# Mutational analysis of a nanobody against a hexapeptide transferase

The target was a transferase hexapeptide (six repeat-containing) protein from Cyclobacteriaceae.

Target sequence: MFHRVWSQIYRLLYLPSHIIIEGDPIDIIIGRNCYFEKGVRISNKSGGKIEIGENNVFLTGVILATYGGAINIGNNCSFNPYCVIYGHGGLWIGNYVRIATHTIIIPANHIFESRDLPITKQGLTKKGIRIGDDVWIGANVTILDNVIVGKGCVIGAGAVVNKNTSDFGVYGGVPSKQIGKR

Starting nanobody, numbered sequentially along the chain: QVQLVESGGGLVQTGDSLRLSCAASGRTLNIGLMGWFRQAPGKERELVAAILIRIGIKYYADFAKGRFTISRDNAKNMLYLRMSSLKPEDTAVYYCAALMVSDPDDDDDFRFYWGQGTQVTVSS

The predicted pose of the binder on its target:
């Protein structure tokens, strides 16, 4: 009946024209009832896949960029203004996740162990990041490569998360440490 | 309500470049997606490249990546396909297609228009 690839590209037709979408549209999948404010950028131009579920909110200036990896977002999530969400080593975000303003999620690190080479020539780790369901991430949080944020966690504003968290834990600080539990 | 007329086909040699044009007329403001398809003898029609008109994002089939470029001249309502490094397997009738903006829940399936096609023949 209708060419399958044409149909997949067609689904993007209904996205608002005030956002920026770059890369290969066959690998950008967005569910129903998502809301996007002006300045949102969604890019897989460096390769990779973006999959976004239903009923998600992306406020002003949010950036989703795969950098060759993947970004998977479940349902009923919110991303407050100017969040930066990268996909290098893979990123999986569950359901009912709230991410506050200026939070940065980076599933990659530069390798720097050798003193015989410039850091730029030592490559990257790309282990990935997973964020469970029902997580609240405060403003100005940085989540680094090789981190699993357990379900139900609360991450206090300004924290740097460089290690896995326990389910339902409350974390804060640089580097983050458990400071409570739900 | 939209008419599409292709031009620019012809006989070329392996390695040559060719630019196809598609002139759109009629109710062109409602076009949401345009693209180029091709059909070689005995084969099914296949998508070559497409462009979402409002967003500007472009798609290319694997065989077209790096060799073909889709573009649009908004002022002239023209769609182009620049084909470079042409090979005998690129020989086909090339069709311009347009899909009108519709309600995503519409059960009418698709409202789209085809041009008449333009023959591209690439000799060894």
């Amino acid at each position: 009946m209708f060419h399958r690839v044409w149909s997949q590209i067609y689904r993007l037709l209904y996205l608002p024209s005030h956002i920026i979408i770059e890369g290969d549209p066959i690998d950008i999948i967005i569910g129903r009832n998502c809301y996007f404010e002006k300045g949102v950028r969604i890019s897989n131009k460096s390769g990779g896949k973006i999959e976004i579920g239903e009923n998600n909110v992306f406020l002003t200036g949010v950036i989703l960029a795969t950098y060759g990896g993947a970004i998977n977002i479940g349902n009923n999530c919110s991303f407050n203004p100017y969040c930066v969400i990268y996909g290098h080593g893979g990123l999986w975000i569950g359901n009912y996740v709230r991410i506050a303003t200026h939070t940065i999620i980076i599933p990659a690190n530069h390798i720097f162990e050798s003193r015989d080479l410039p850091i730029t020539k030592q490559g990257l780790t790309k282990k990935g990041i997973r964020i469970g369901d029902d997580v609240w991430i405060g403003a100005n949080v940085t989540i680094l490569d090789n981190v699993i944020v357990g379900k139900g966690c609360v991450i206090g504003a300004g924290a740097v998360v460089n290690k896995n968290t326990s389910d339902f834990g409350v974390y804060g600080g640089v580097p983050s440490k458990q400071i409570g539990k739900r | 309500q939209v008419q599409l007329v292709e031009s620019g086909g012809g006989l070329v040699q392996t390695g040559d470049s060719l630019r196809l044009s598609c002139a759109a007329s009629g109710r062109t403001l409602n076009i949401g997606l345009m693209g180029w398809f091709r059909q070689a003898p005995g084969k099914e029609r296949e998508l070559v490249a497409a462009i979402l008109i409002r967003i500007g994002i472009k798609y290319y089939a694997d065989f077209a990546k790096g060799r073909f470029t889709i573009s649009r001249d908004n002022a002239k309502n023209m769609l182009y396909l620049r084909m470079s490094s042409l090979k005998p397997e690129d020989t086909a009738v090339y069709y311009c297609a347009a899909l009108m903006v519709s309600d995503p829940d519409d059960d009418d399936d698709f409202r789209f228009y085809w041009g008449q096609g333009t023959q591209v023949t690439v000799s060894s």

All structures and changes in binding described here were predicted by calculation, and none was measured.

## 1. Position 104

The first mutant carried isoleucine in place of Pro104 in CDR3. The starting nanobody could not be placed reliably on the target, so the proline had no assignable contacts. Predicted affinity was higher, and the mutant became the reference. Ile104 made no persistent contact, so the gain may have come from freeing the loop backbone from the proline ring.

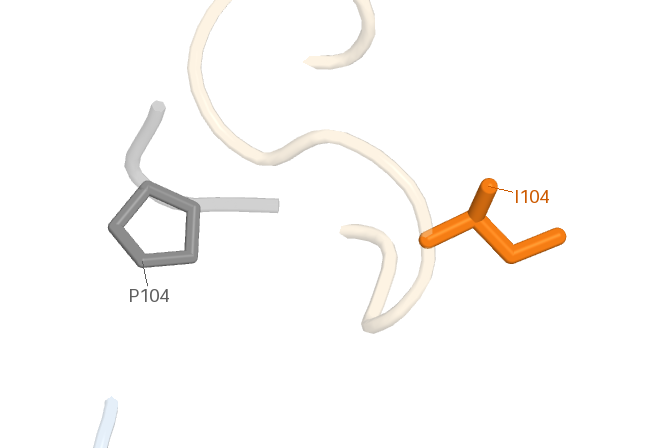
Isoleucine in place of Pro104, with the earlier binder overlaid on the new pose (old side chain gray, new orange; target residues, blue in these close-ups, are too distant to appear here). Here and below, any dashes link polar atoms that lie close in one sampled model; some don't hold up in repeat predictions, and the text doesn't count them.

## 2. Positions 107 and 110

CDR3 received proline in place of Asp107, which had no stable contact, and leucine in place of Phe110, which lay against the target's Trp6. The mutant ranked better, and both mutations were kept. Leu110 preserved the Trp6 contact, while Pro107 met the target's Tyr10. Proline rings pack well against aromatic faces, a plausible source of the gain, although neither mutation was tested alone.

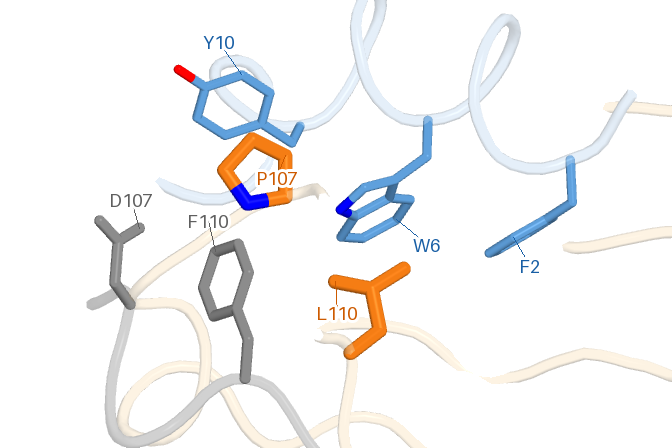
Proline in place of Asp107 and leucine in place of Phe110 near target Phe2, Trp6 and Tyr10, with the earlier binder overlaid.

## 3. Positions 33 and 108

This mutant had asparagine in place of Leu33 in CDR1 and threonine in place of Asp108 in CDR3. The leucine had rested on the target's Trp6, and the aspartate had only grazed its His3. The pair was predicted to be severely damaging, and no reliable binding mode remained. Losing a nonpolar partner for Trp6 was the likelier cause, but the threonine may have contributed.

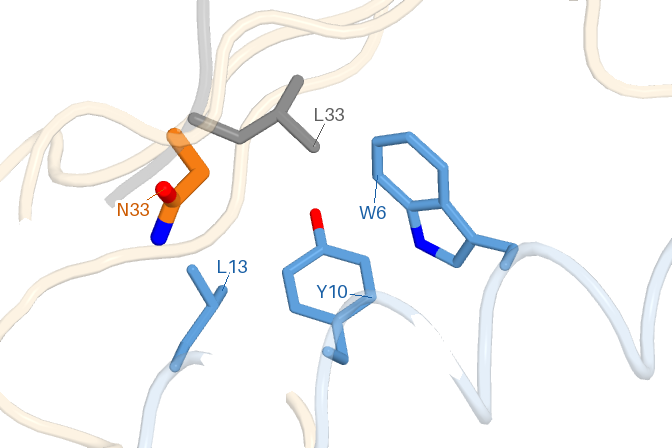
Asparagine in place of Leu33, with target Trp6, Tyr10 and Leu13.

## 4. Positions 55, 104 and 110

Leucine was introduced in place of Ile55 in CDR2, with phenylalanine in place of Ile104 and asparagine in place of Leu110. On the target, Ile55 had touched Leu12, Leu15 and Ile21, and Leu110 had touched Trp6. In the current reference, Ile104 lay against target Leu13 and made a backbone hydrogen bond to Tyr14.

The combination was disfavored by the calculation. Packing against target Leu12, Leu13 and Trp6 was lost at the mutated positions, although Phe104 kept the backbone bond and Asn110 also hydrogen-bonded to Tyr14. The new polar contact apparently did not repay the lost hydrophobic ones.

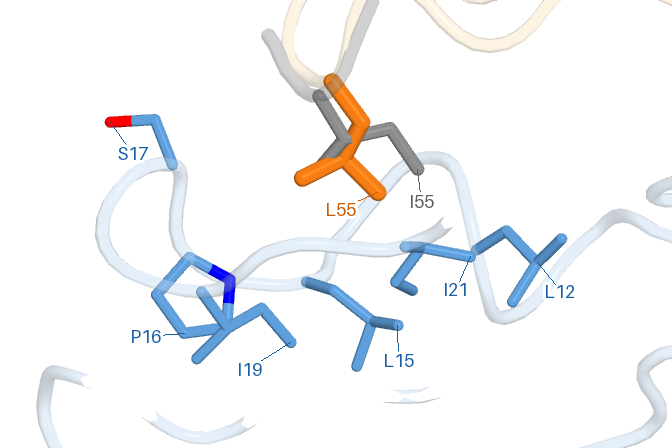
Leucine in place of Ile55, with target Leu12, Leu15, Pro16, Ser17, Ile19 and Ile21.

## 5. Position 59

Lysine was tested in place of Tyr59, a CDR2 residue seated against the target's Val5 and Pro25. Predicted affinity was far lower, and the complex could no longer be modelled with confidence. A flexible, charged chain was probably a poor substitute for a flat ring on this nonpolar surface.

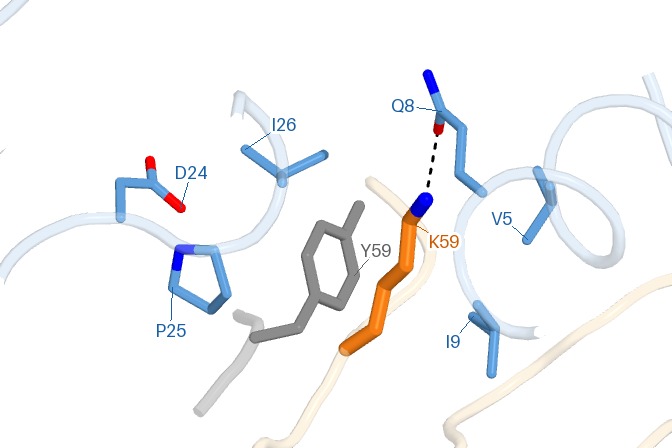
Lysine in place of Tyr59, with target Val5, Gln8, Ile9, Asp24, Pro25 and Ile26.

## 6. Positions 105 and 112

Two CDR3 mutations were combined: glycine in place of Asp105, which had no lasting contact, and glutamate in place of Phe112, which lay on the target's Phe2. They were predicted to be tolerated, with no clear gain, and the reference was unchanged.

Glu112 still packed against Phe2 and hydrogen-bonded to target Trp6 and the Met1 backbone, while Gly105 brushed Tyr14. The binder's Leu33 and Tyr59 reached target Ile9, its Phe37 moved from Phe2 to Trp6, and its Leu110 left Trp6. These gains and losses may have cancelled.

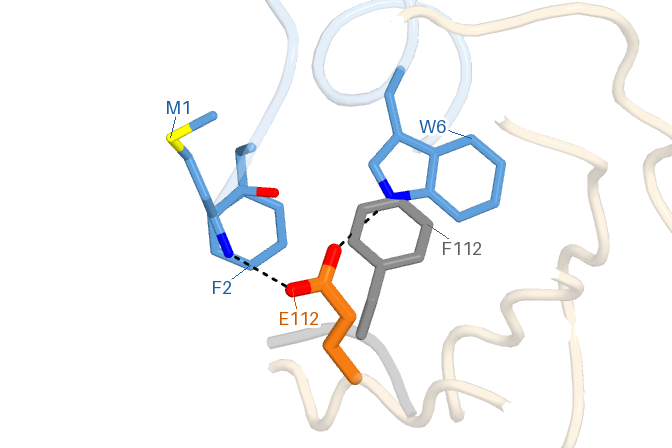
Glutamate in place of Phe112 near target Met1, Phe2 and Trp6, with the earlier binder overlaid.

## 7. Position 32

The next mutant had leucine in place of Gly32, a CDR1 residue in marginal contact with the target's Leu13. It ranked far worse and had no dependable placement on the target. The site may have lacked room for a side chain, or the loop may have needed a backbone conformation accessible mainly to glycine.

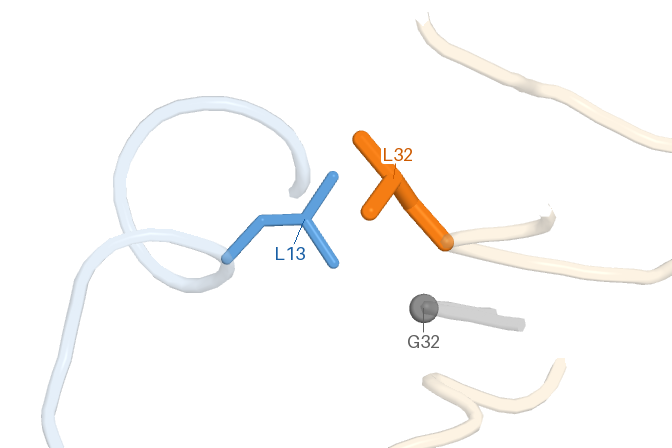
Leucine in place of Gly32, with target Leu13.

## 8. Position 101

Isoleucine was put in place of Val101, which packed against the target's Tyr14 from CDR3. Predicted affinity was essentially unchanged, and valine was retained. Ile101 held no persistent contact, suggesting that this packing contributed little in that reference.

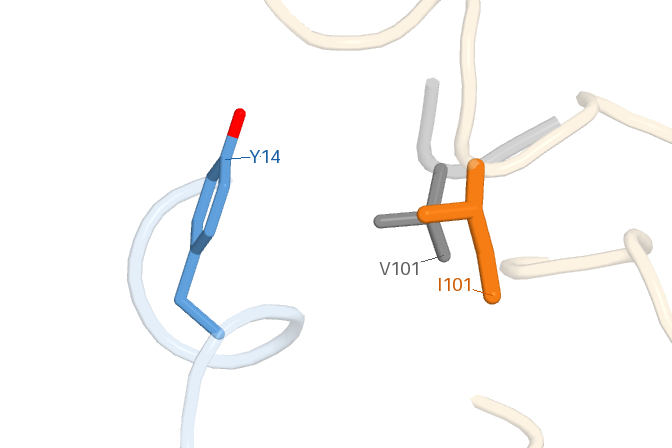
Isoleucine in place of Val101, with target Tyr14.

## 9. Position 33

Here the only mutation was aspartate in place of Leu33, the CDR1 partner of the target's Trp6. The mutant was predicted to bind much more weakly, and its position on the target became uncertain. Burying a carboxylate is costly, and together with the asparagine in mutant 3, the result suggested a need for a nonpolar side chain here.

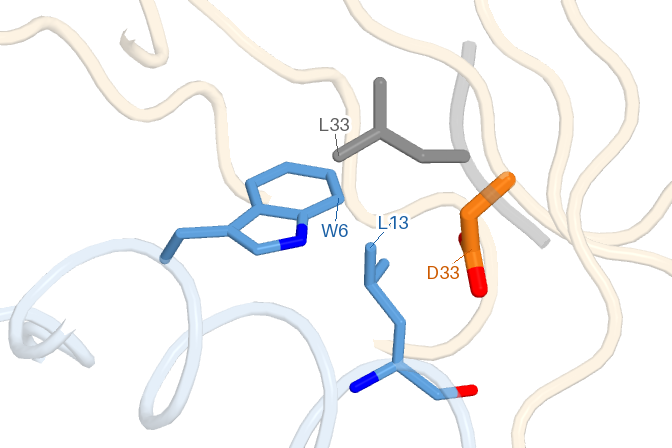
Aspartate in place of Leu33, with target Trp6 and Leu13.

## 10. Positions 59 and 110

Arginine in place of Tyr59 was paired with isoleucine in place of Leu110. The tyrosine had contacted the target's Val5 and Pro25, and the leucine its Trp6. The calculation strongly disfavored the mutant and gave no trustworthy complex. The result resembled that for lysine alone, so position 59 was the likelier cause, though the isoleucine could not be excluded.

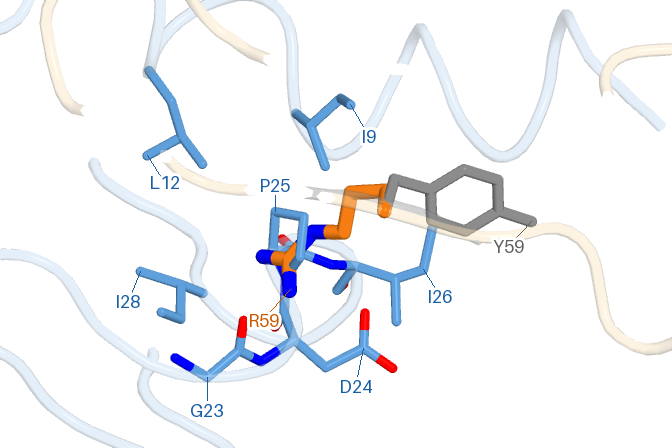
Arginine in place of Tyr59, overlaid on the earlier pose, with target Ile9, Leu12, Gly23, Asp24, Pro25, Ile26 and Ile28.

## 11. Positions 52, 57 and 112

CDR2 received isoleucine in place of Leu52 and leucine in place of Ile57, while CDR3 again received glutamate in place of Phe112. On the target, Leu52 had touched Leu12 and Leu13, Ile57 had touched Ile21 and Pro25, and Phe112 had touched Phe2. The set was predicted to be advantageous and formed the new reference.

All these contacts survived, and Leu57 also reached target Glu22. The binder's Leu99 and Val101 gained packing on target Phe2 and Leu13, respectively, and its Asp105 formed a salt bridge with Arg11, although its Leu110 left Trp6. The changed side-chain shapes may have seated the nanobody better, but no single mutation could be credited.

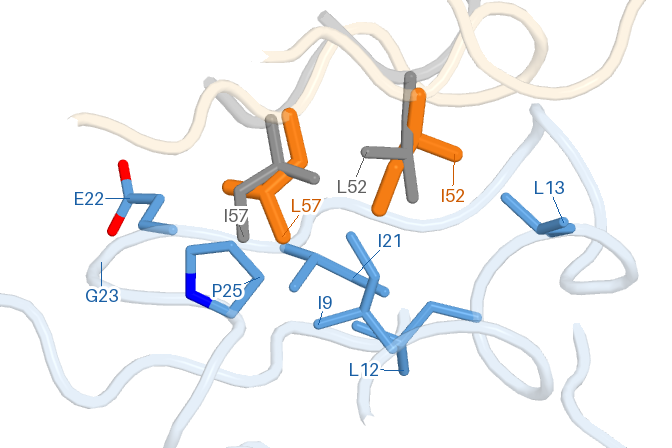
Isoleucine in place of Leu52 and leucine in place of Ile57, with target Ile9, Leu12, Leu13, Ile21, Glu22, Gly23 and Pro25.

## 12. Position 98

Valine was examined in place of Ala98, a CDR3 residue with no consistent target contact. This mutant was predicted to bind more tightly and became the reference. Val98 only skimmed the target's Phe2, while the binder's Leu99 gained contact with target His3 and its Leu47 lost contact with Trp6. The benefit was possibly indirect, with the branched side chain bracing the base of CDR3.

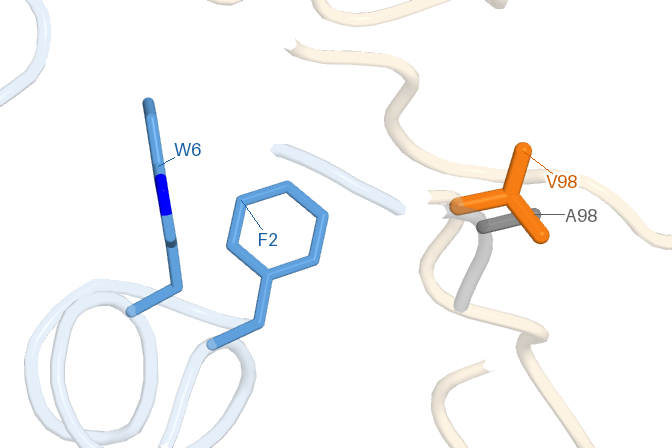
Valine in place of Ala98, with target Phe2 and Trp6.

## 13. Position 54

This mutant carried asparagine in place of Arg54, which hydrogen-bonded from CDR2 to the backbone of the target's Leu15. It ranked far worse, even though Asn54 bonded to the backbone of both Leu13 and Leu15.

The binder's Leu33, Ile52 and Ile55 lost target Phe2, Trp6 and Ile21, respectively, while Leu33 gained Ile9 and Tyr10, and the binder's Phe37 gained Trp6. The shorter side chain may have satisfied its hydrogen bonds at the expense of the surrounding packing.

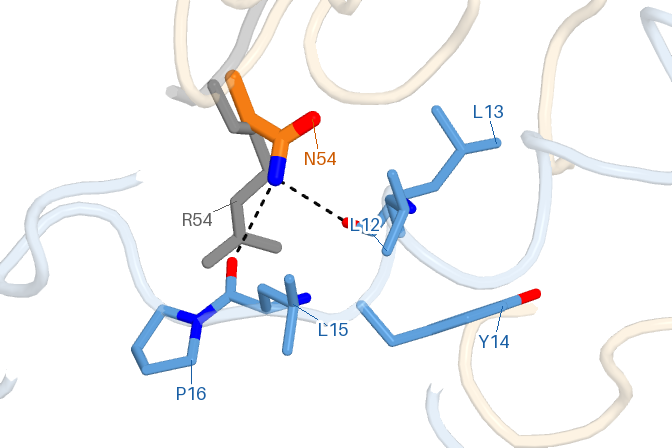
Asparagine in place of Arg54, with target Leu12, Leu13, Tyr14, Leu15 and Pro16.

## 14. Position 32

Asparagine was tried in place of Gly32, which still lay just within reach of the target's Leu13. Predicted affinity was much lower. Asn32 packed against Leu13, and the binder's Phe37 and Lys65 gained target Trp6 and a salt bridge to Asp24, respectively. However, Leu33 and Phe37 both lost target Phe2, and Ile52 lost Trp6. Since polar and nonpolar replacements were both disfavored, added bulk was the probable problem.

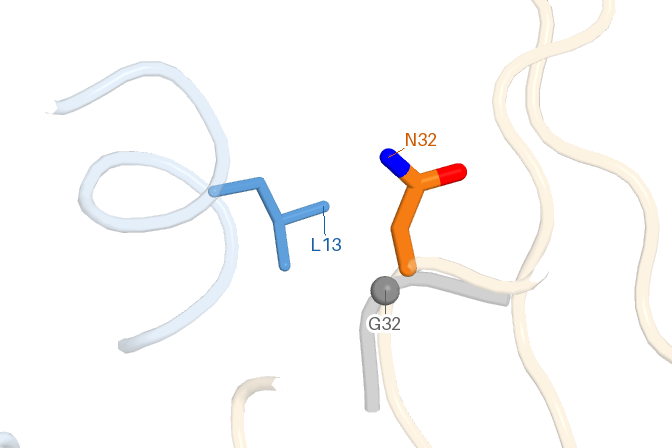
Asparagine in place of Gly32, with target Leu13.

## 15. Position 105

Glycine was introduced alone in place of Asp105, which by now hydrogen-bonded to the target's Tyr10 and formed salt bridges with its Arg11 and Arg32. The mutant was predicted to bind more weakly. Gly105 made no stable contact, and the nanobody shifted: Leu33 exchanged target Phe2 and Leu13 for Ile9, and Phe37 exchanged Phe2 for His3 and Trp6. The same glycine had been tolerated within mutant 6, perhaps because the aspartate then had no partners to lose.

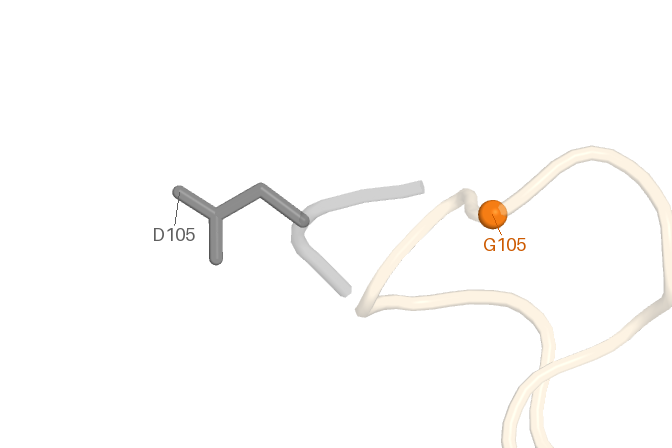
Glycine in place of Asp105, with the earlier binder overlaid and no target residue near enough to be drawn.

## Requirements of the target

Mutant 12 was the best design overall and ranked far better than the starting nanobody, with a moderately confident predicted interface. It carried Ile52, Leu57, Val98, Ile104, Pro107, Leu110 and Glu112.

Final sequence: QVQLVESGGGLVQTGDSLRLSCAASGRTLNIGLMGWFRQAPGKERELVAAIIIRIGLKYYADFAKGRFTISRDNAKNMLYLRMSSLKPEDTAVYYCAVLMVSDIDDPDDLREYWGQGTQVTVSS

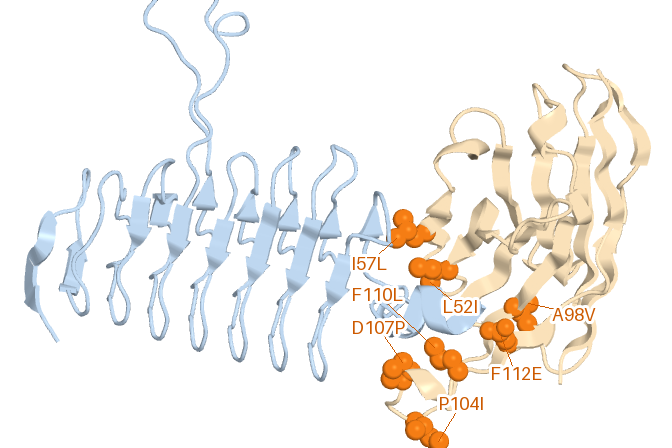
The final complex, with the target pale blue, the binder pale orange and the side chains that differ from the start as orange spheres.

The predictions favored nonpolar coverage of the target's N-terminal helical region. The binder's Leu33 and Ile52 covered target Trp6 and Leu13, while Leu33, Phe37, Ala97, Leu99 and Trp114 surrounded target Phe2. Pro107 met target Tyr10, and Val101 and Leu110 added packing on Leu13. In CDR2, aliphatic residues at 55 and 57 and tyrosine at 59 extended the surface over target Leu15, Ile21, Pro25 and Ile26.

Polar residues suited particular sites: arginine at 54 for the target's Leu15 backbone, and aspartate at 105 for its Arg11 and Arg32. Glutamate at 112 was accommodated, hydrogen-bonding to target Phe2 and His3, though its own contribution was never isolated. The predictions favored keeping glycine at 32 and avoiding polar residues at 33, positive charges at 59 and a shortened side chain at 54, even one that added a hydrogen bond.